Substitutions in a minibinder directed at a Streptomyces SMI1/KNR4 family protein

The target was an SMI1/KNR4 family protein, possibly a single domain of it, from an unclassified Streptomyces. Its binding site comprised exposed strands, adjoining loops and part of a helix.

Target sequence: MRELGAGELLDATGVVTLPEGGFWDWEVVHWTPAELRLRAGYDLTYHHELELILAGATLVRCPDMFHDPVFRAPSAAEGAAVAGWLGESPPLLIAFDADAGGAEPMPCLVAAEGIGGILLRGE

Starting binder, 65 residues: MELTREERFKKALERWLAILQSGDKPISADDVVYRPPEDADGYPLFEFIRPKTEEQKERLKKLFS

Predicted structure:
């Protein structure tokens, strides 16, 4: 088991980058005032291989379960909308497009104070 | 077996209500702002906001009332 920090999980532009491996299945574990927790793996019916921890998450727009998220920079419109709703720009705005079984990927957003992770394989 | 759109929406909402835990205290309706999901063929896309201050809560009430 290995802990991942923001420097490992974010590229220079703030886009999420995952460790090598296929993390096809994703689900939201819980969301408390302290954190939003996601888990991911090839097949979550057997085990999960990664947890992402969004510290202090204040806005969550995503399905409770999804597949194959494609992480990206938030659009200018997305950033402006979140800042308008919150009254400030969040320290971290995570954007991704997720397959939740529809005809098109769903655009998802998480506003948070920070990001960390736990990698459960390669140990 | 294939779920109807209504059944998928209800299941997803129930799942989100279980996800939205306050830890030490029960969550209240004032702790989270819920916006109706976009209508998609797949799962519903919910959006929730946890205001941190009374100012944010009031702001969101004006925006979404």
């Amino acid at each position: 088991m290995r802990e991942l920090g923001a420097g490992e999980l974010l590229d220079a532009t703030g886009v999420v980058t995952l460790p090598e491996g296929g993390f096809w299945d994703w689900e939201v574990v819980h969301w408390t005032p302290a954190e939003l927790r996601l888990r991911a793996g090839y097949d979550l019916t057997y085990h999960h291989e990664l947890e992402l921890i969004l510290a202090g998450a204040t806005l969550v727009r995503c399905p409770d379960m999804f597949h194959d998220p494609v992480f990206r920079a938030p659009s200018a419109a997305e950033g402006a909308a979140v800042a308008g709703w919150l009254g400030e720009s969040p320290p971290l705005l995570i954007a991704f497009d997720a397959d939740a079984g529809g005809a098109e990927p769903m655009p998802c957003l998480v506003a948070a104070e920070g990001i960390g992770g736990i990698l459960l394989r390669g140990e | 077996m294939e779920l109807t759109r209504e059944e998928r929406f209800k299941k997803a909402l129930e799942r989100w209500l279980a996800i939205l835990q306050s830890g030490d205290k029960p969550i209240s309706a004032d702790d989270v702002v819920y916006r109706p999901p976009e209508d998609a063929d797949g799962y519903p896309l919910f959006e929730f906001i946890r205001p941190k201050t009374e100012e944010q809560k009031e702001r969101l009430k004006k925006l979404f009332s």

The binder's second strand paired with target residues Thr58 to Cys62. Its first helix lay against target Val28 to Trp31, and its second against target Trp85. All structures and binding effects were model predictions, and experiments might show otherwise. Each design was made from, and compared with, the best binder so far, termed the template. Substitutions always refer to the binder.

The first design, Trp16His with Ser22Trp, was predicted to bind far less avidly than the template. No reliable complex was modelled. In the first helix, Trp16 had rested against target Val28, Val60, Cys62, Pro63 and Asp64, whereas Ser22 had no stable contact. A smaller, more polar histidine might cover this largely nonpolar patch poorly, but the added bulk at position 22 could also have mattered.

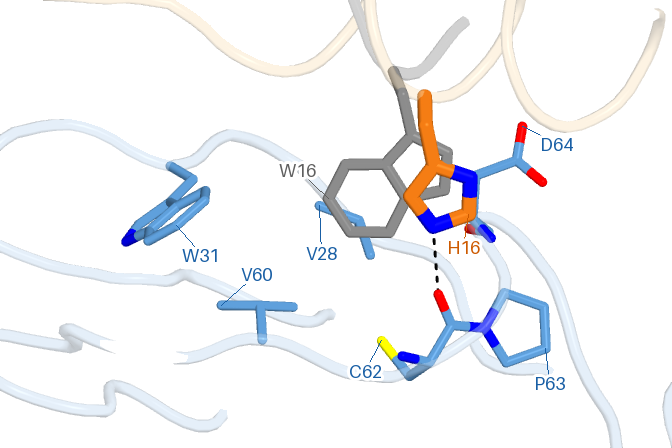
Trp16His beside target Val28, Trp31, Val60 and Cys62 to Asp64, with the old side chain gray, the new one orange and target residues blue. The close-ups each come from a single predicted structure, whose polar contacts are dashed; some don't hold up in repeat predictions, and the text doesn't count them.

Ile49Ser with Leu63Ala likely disfavored complex formation, and the binder could not be placed with confidence. Ile49, on the second strand, had contacted target Leu59 and Trp85, and Leu63, on the second helix, had met the same tryptophan. Both substitutions removed nonpolar surface there, and their effects could not be separated.

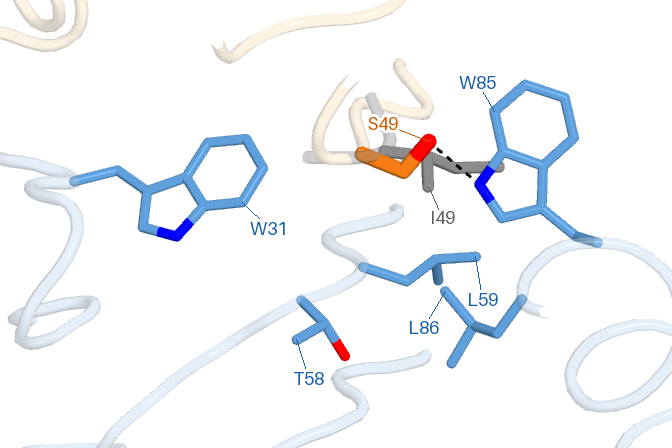
Ile49Ser with target Trp31, Thr58, Leu59, Trp85 and Leu86.

Ser22Ala with Glu47His was predicted to spare affinity. Ala22 only grazed target Val29 and His30. On the second strand, His47 kept the glutamate's contacts with target Arg61 and Trp85 and hydrogen-bonded to the arginine, while binder Arg15 lost its bond to the target Val28 backbone. Gains and losses may have balanced, and the template was unchanged.

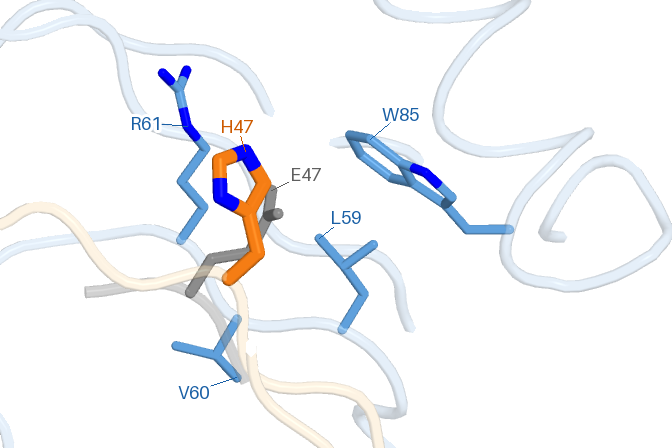
Glu47His with target Leu59, Val60, Arg61 and Trp85.

The Trp16Phe variant was expected to bind far less avidly than the template, and its position on the target was uncertain. Phenylalanine is aromatic and nonpolar but smaller than tryptophan, suggesting that the patch around target Val28 and Val60 needed the size or shape of the indole.

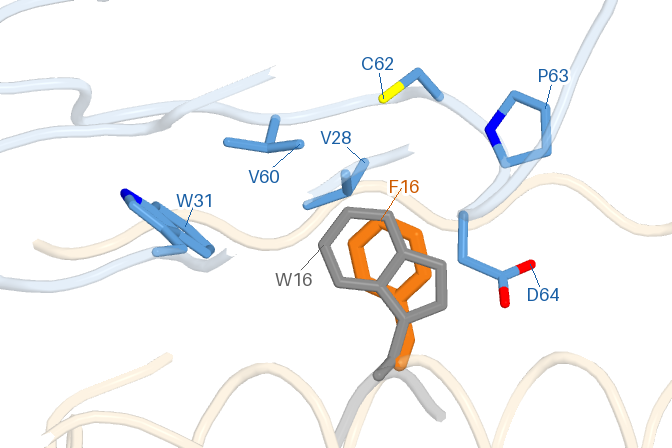
Trp16Phe with target Val28, Trp31, Val60 and Cys62 to Asp64.

Ile49Gln likely disfavored complex formation by a wide margin, with no dependable binding arrangement found. It exchanged the branched hydrocarbon facing target Leu59 and Trp85 for a polar amide, which would probably be costly to bury there.

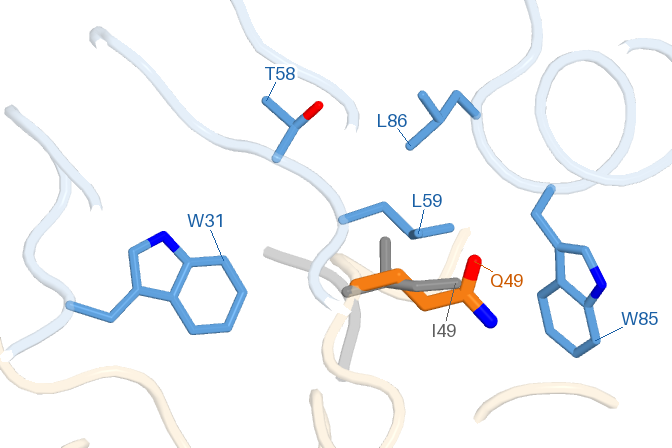
Ile49Gln with target Trp31, Thr58, Leu59, Trp85 and Leu86.

Ser22Ala with Leu63Glu boosted predicted affinity, and this design became the template. Ala22 again brushed target Val29 and His30. Where the leucine had leaned on target Trp85, Glu63 formed a hydrogen bond, plausibly with the indole NH. This bond may have contributed, although neither substitution was tested alone.

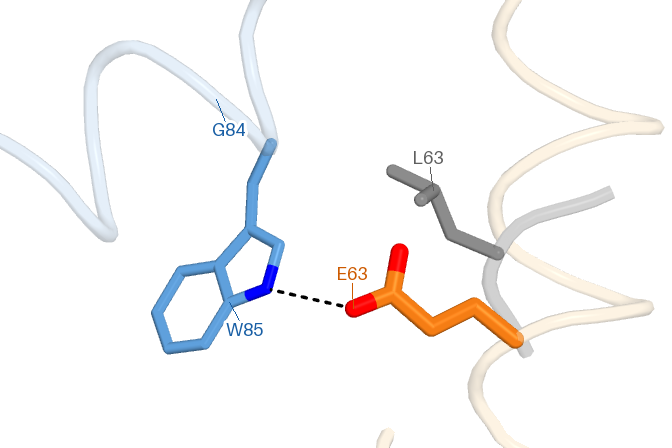
Leu63Glu with target Gly84 and Trp85.

The design combining Lys25Glu and Gln56Met was predicted to bind more avidly than the template, and both were carried forward. In a binder loop, Lys25 had only skimmed target Thr32 and Pro33, whereas Glu25 settled against the proline. In the second helix, Met56 gave up the glutamine's hydrogen bond to the target Leu86 backbone but still contacted that residue, a natural partner for a nonpolar side chain.

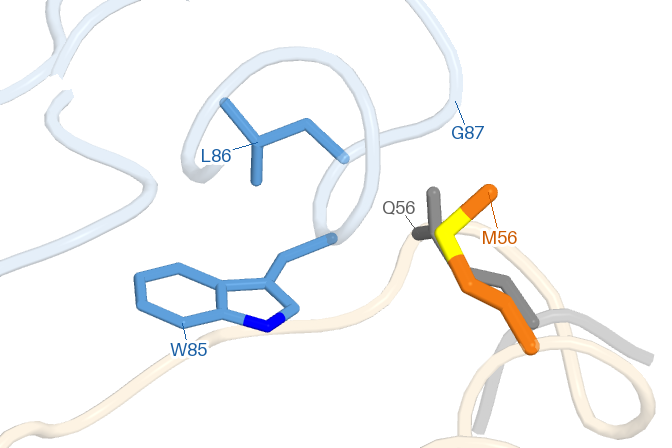
Gln56Met with target Trp85, Leu86 and Gly87.

Trp16Asn likely disfavored complex formation strongly. Asn16 no longer reached target Val28, Val60 or Cys62 and made only a glancing contact with Asp64. Binder Arg15 and Tyr43 also lost their interactions with that aspartate. As with histidine and phenylalanine, a smaller side chain appeared unable to replace the indole.

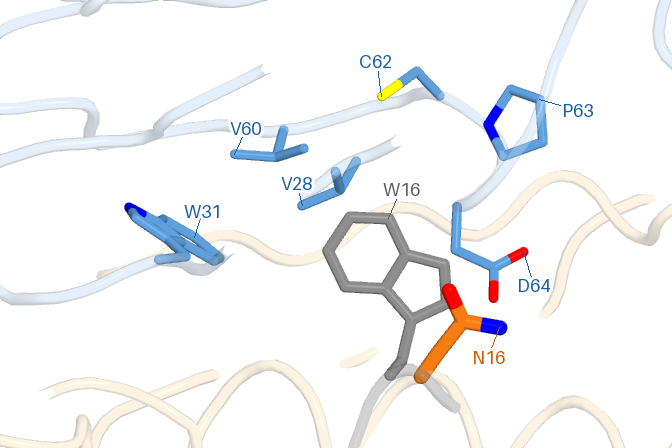
Trp16Asn with target Val28, Trp31, Val60 and Cys62 to Asp64.

Asp24Ile with Leu45His severely compromised predicted affinity. The loop residue Asp24 had only marginal contact with target Thr32, and Ile24 had no lasting partner. Leu45, on the second strand, had nestled among target Arg61, Cys62, Pro63, Met106 and Pro107, but His45 retained only Met106. A flat, polar ring may have fitted this site poorly, though Asp24Ile could have shared in the loss.

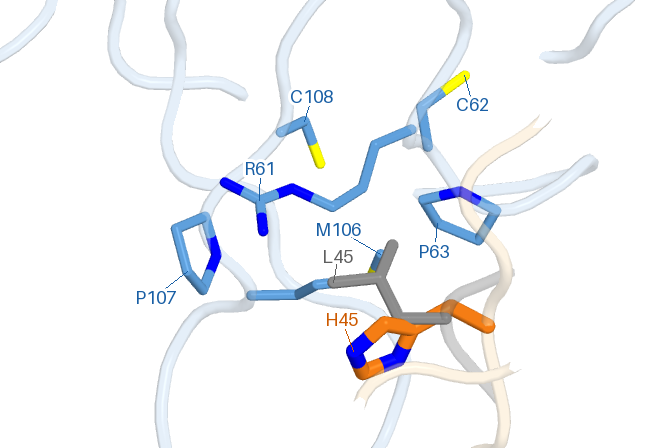
Leu45His with target Arg61 to Pro63 and Met106 to Cys108.

The Leu45Lys and Phe64Tyr design was expected to bind far less avidly than the template, and yielded no trustworthy complex. Lysine would bring a positive charge into the leucine's site beside target Arg61, while tyrosine added a hydroxyl to the second-helix ring that had contacted target Trp85. Either could have been responsible, although both designs with a polar residue at position 45 had now fared poorly.

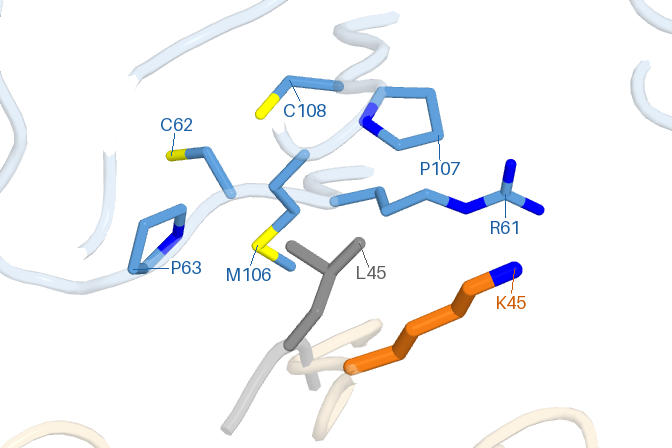
Leu45Lys with target Arg61 to Pro63 and Met106 to Cys108.

Arg50Lys with Leu60Tyr likely disfavored complex formation greatly, leaving the binder's placement unresolved. On the paired strand, Arg50 had lain against target Trp31 and Pro33 and hydrogen-bonded to the Ala57 backbone. Lysine keeps the charge but lacks the flat guanidinium group suited to such contacts. Tyrosine may also have been too bulky where Leu60, in the second helix, met target Trp85.

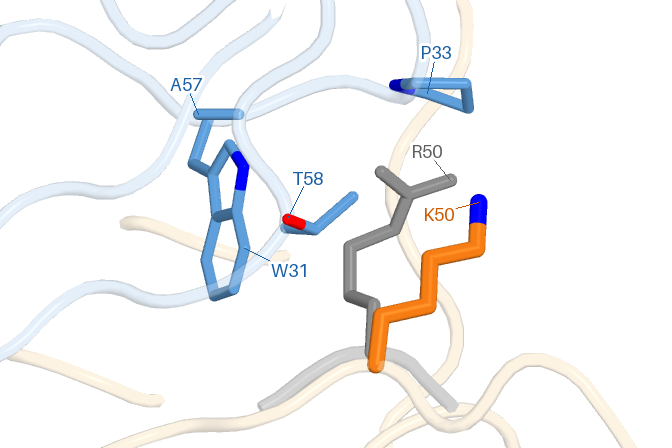
Arg50Lys with target Trp31, Pro33, Ala57 and Thr58.

Together, Leu13Lys, Pro37Leu, Ala40Lys and Ile49Val boosted predicted affinity and gave a new template. Positions 13, 37 and 40 had lacked stable target contacts. Lys13, in the first helix, still did, but Leu37 on the first strand lightly touched target Arg61, and the loop residue Lys40 formed a salt bridge with target Glu104. Val49 lost target Trp85 but kept Leu59, remaining branched and nonpolar, unlike serine or glutamine. The gain could not be assigned to any one substitution.

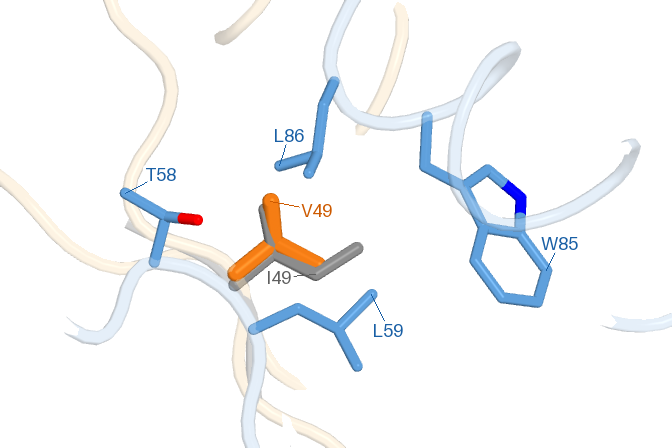
Ile49Val with target Thr58, Leu59, Trp85 and Leu86.

The Pro36Val variant was predicted to bind far more avidly than the template, which it replaced. Neither residue at this first-strand position contacted the target steadily, so the effect appeared indirect. Backbone hydrogen bonds formed from binder Ile19 to target Trp31 and from binder Phe46 to target Cys62, and binder Leu45 regained target Pro63. Valine favors strands and supplies the backbone NH that proline lacks, so it may have steadied the binder's sheet.

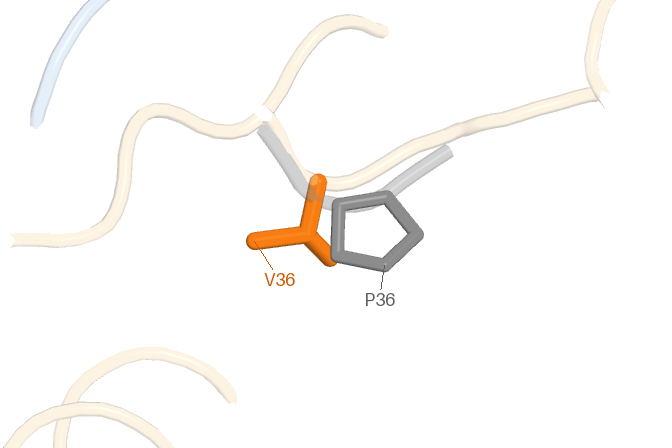
Pro36Val, with no target residue close enough to be drawn.

Ile27Ala with Phe48Ala likely disfavored complex formation. The loop residue Ile27 had covered target Trp31, Thr32 and Pro33, and Ala27 lost these contacts. On the second strand, Ala48 kept both the contact with target Trp31 and the backbone bond to target Val60. Reduced burial of the tryptophan was a plausible cause, to which either truncation could have contributed.

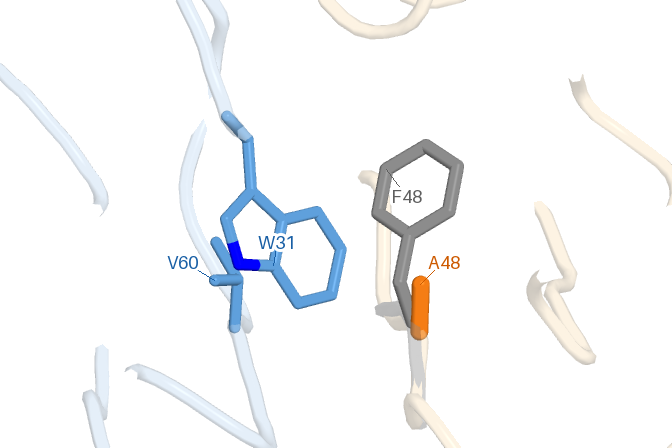
Phe48Ala with target Trp31 and Val60.

Arg15Lys was predicted to spare affinity and was not retained. In the first helix, Lys15 stayed against target Asp64 without the arginine's salt bridge, suggesting that this ion pair added little.

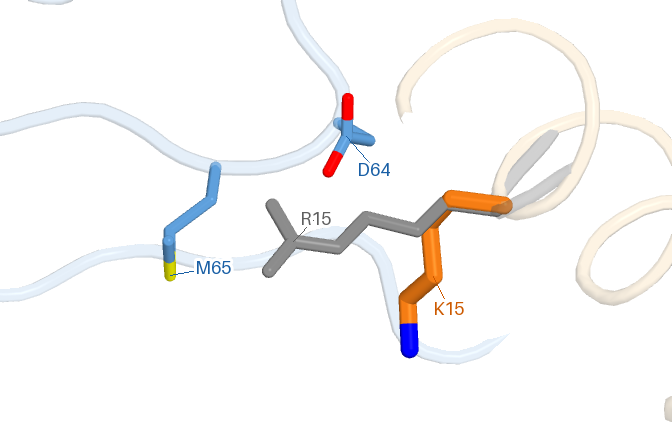
Arg15Lys with target Asp64 and Met65.

The Lys40Arg and Lys52Ser design was expected to bind about as well as the template, which was kept. Lys40 had rested against target Glu104, whereas Arg40 scarcely reached it, and Ser52 lost the lysine's salt bridge to target Glu88. Both loop contacts seemed dispensable, perhaps because exposed charges are well solvated by water.

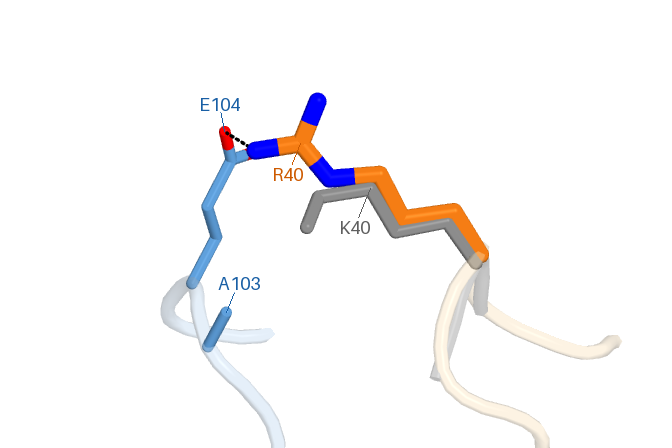
Lys40Arg with target Ala103 and Glu104.

The best design overall was thus the Pro36Val template, which also carried Leu13Lys, Ser22Ala, Lys25Glu, Pro37Leu, Ala40Lys, Ile49Val, Gln56Met and Leu63Glu. Its interface was modelled with confidence, and its predicted binding was far stronger than that of the starting binder.

Final sequence: MELTREERFKKAKERWLAILQAGDEPISADDVVYRVLEDKDGYPLFEFVRPKTEEMKERLKKEFS

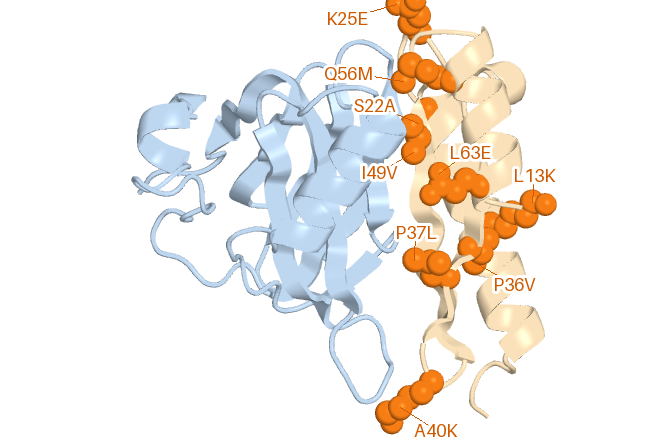
The final complex, with the target pale blue, the binder pale orange and side chains differing from the start shown as orange spheres.

The predictions favored a binder whose strand paired with target Thr58 to Cys62, supported by valine rather than proline at binder position 36. The clearest side-chain requirements were tryptophan at 16, over target Val28, Val60 and Cys62, and a branched nonpolar residue at 49, against target Leu59. Combined substitutions pointed less firmly to leucine at 45 near target Met106, to Ile27, Phe48 and Arg50 around target Trp31, and to Leu60 and Phe64 against target Trp85. Glutamate at 63 and methionine at 56 appeared to suit the target helix, while salt bridges at the rim mattered little. The changes to avoid, in these models, were smaller residues at 16, polar residues at 49 and probably 45, and trimming the side chains that covered target Trp31.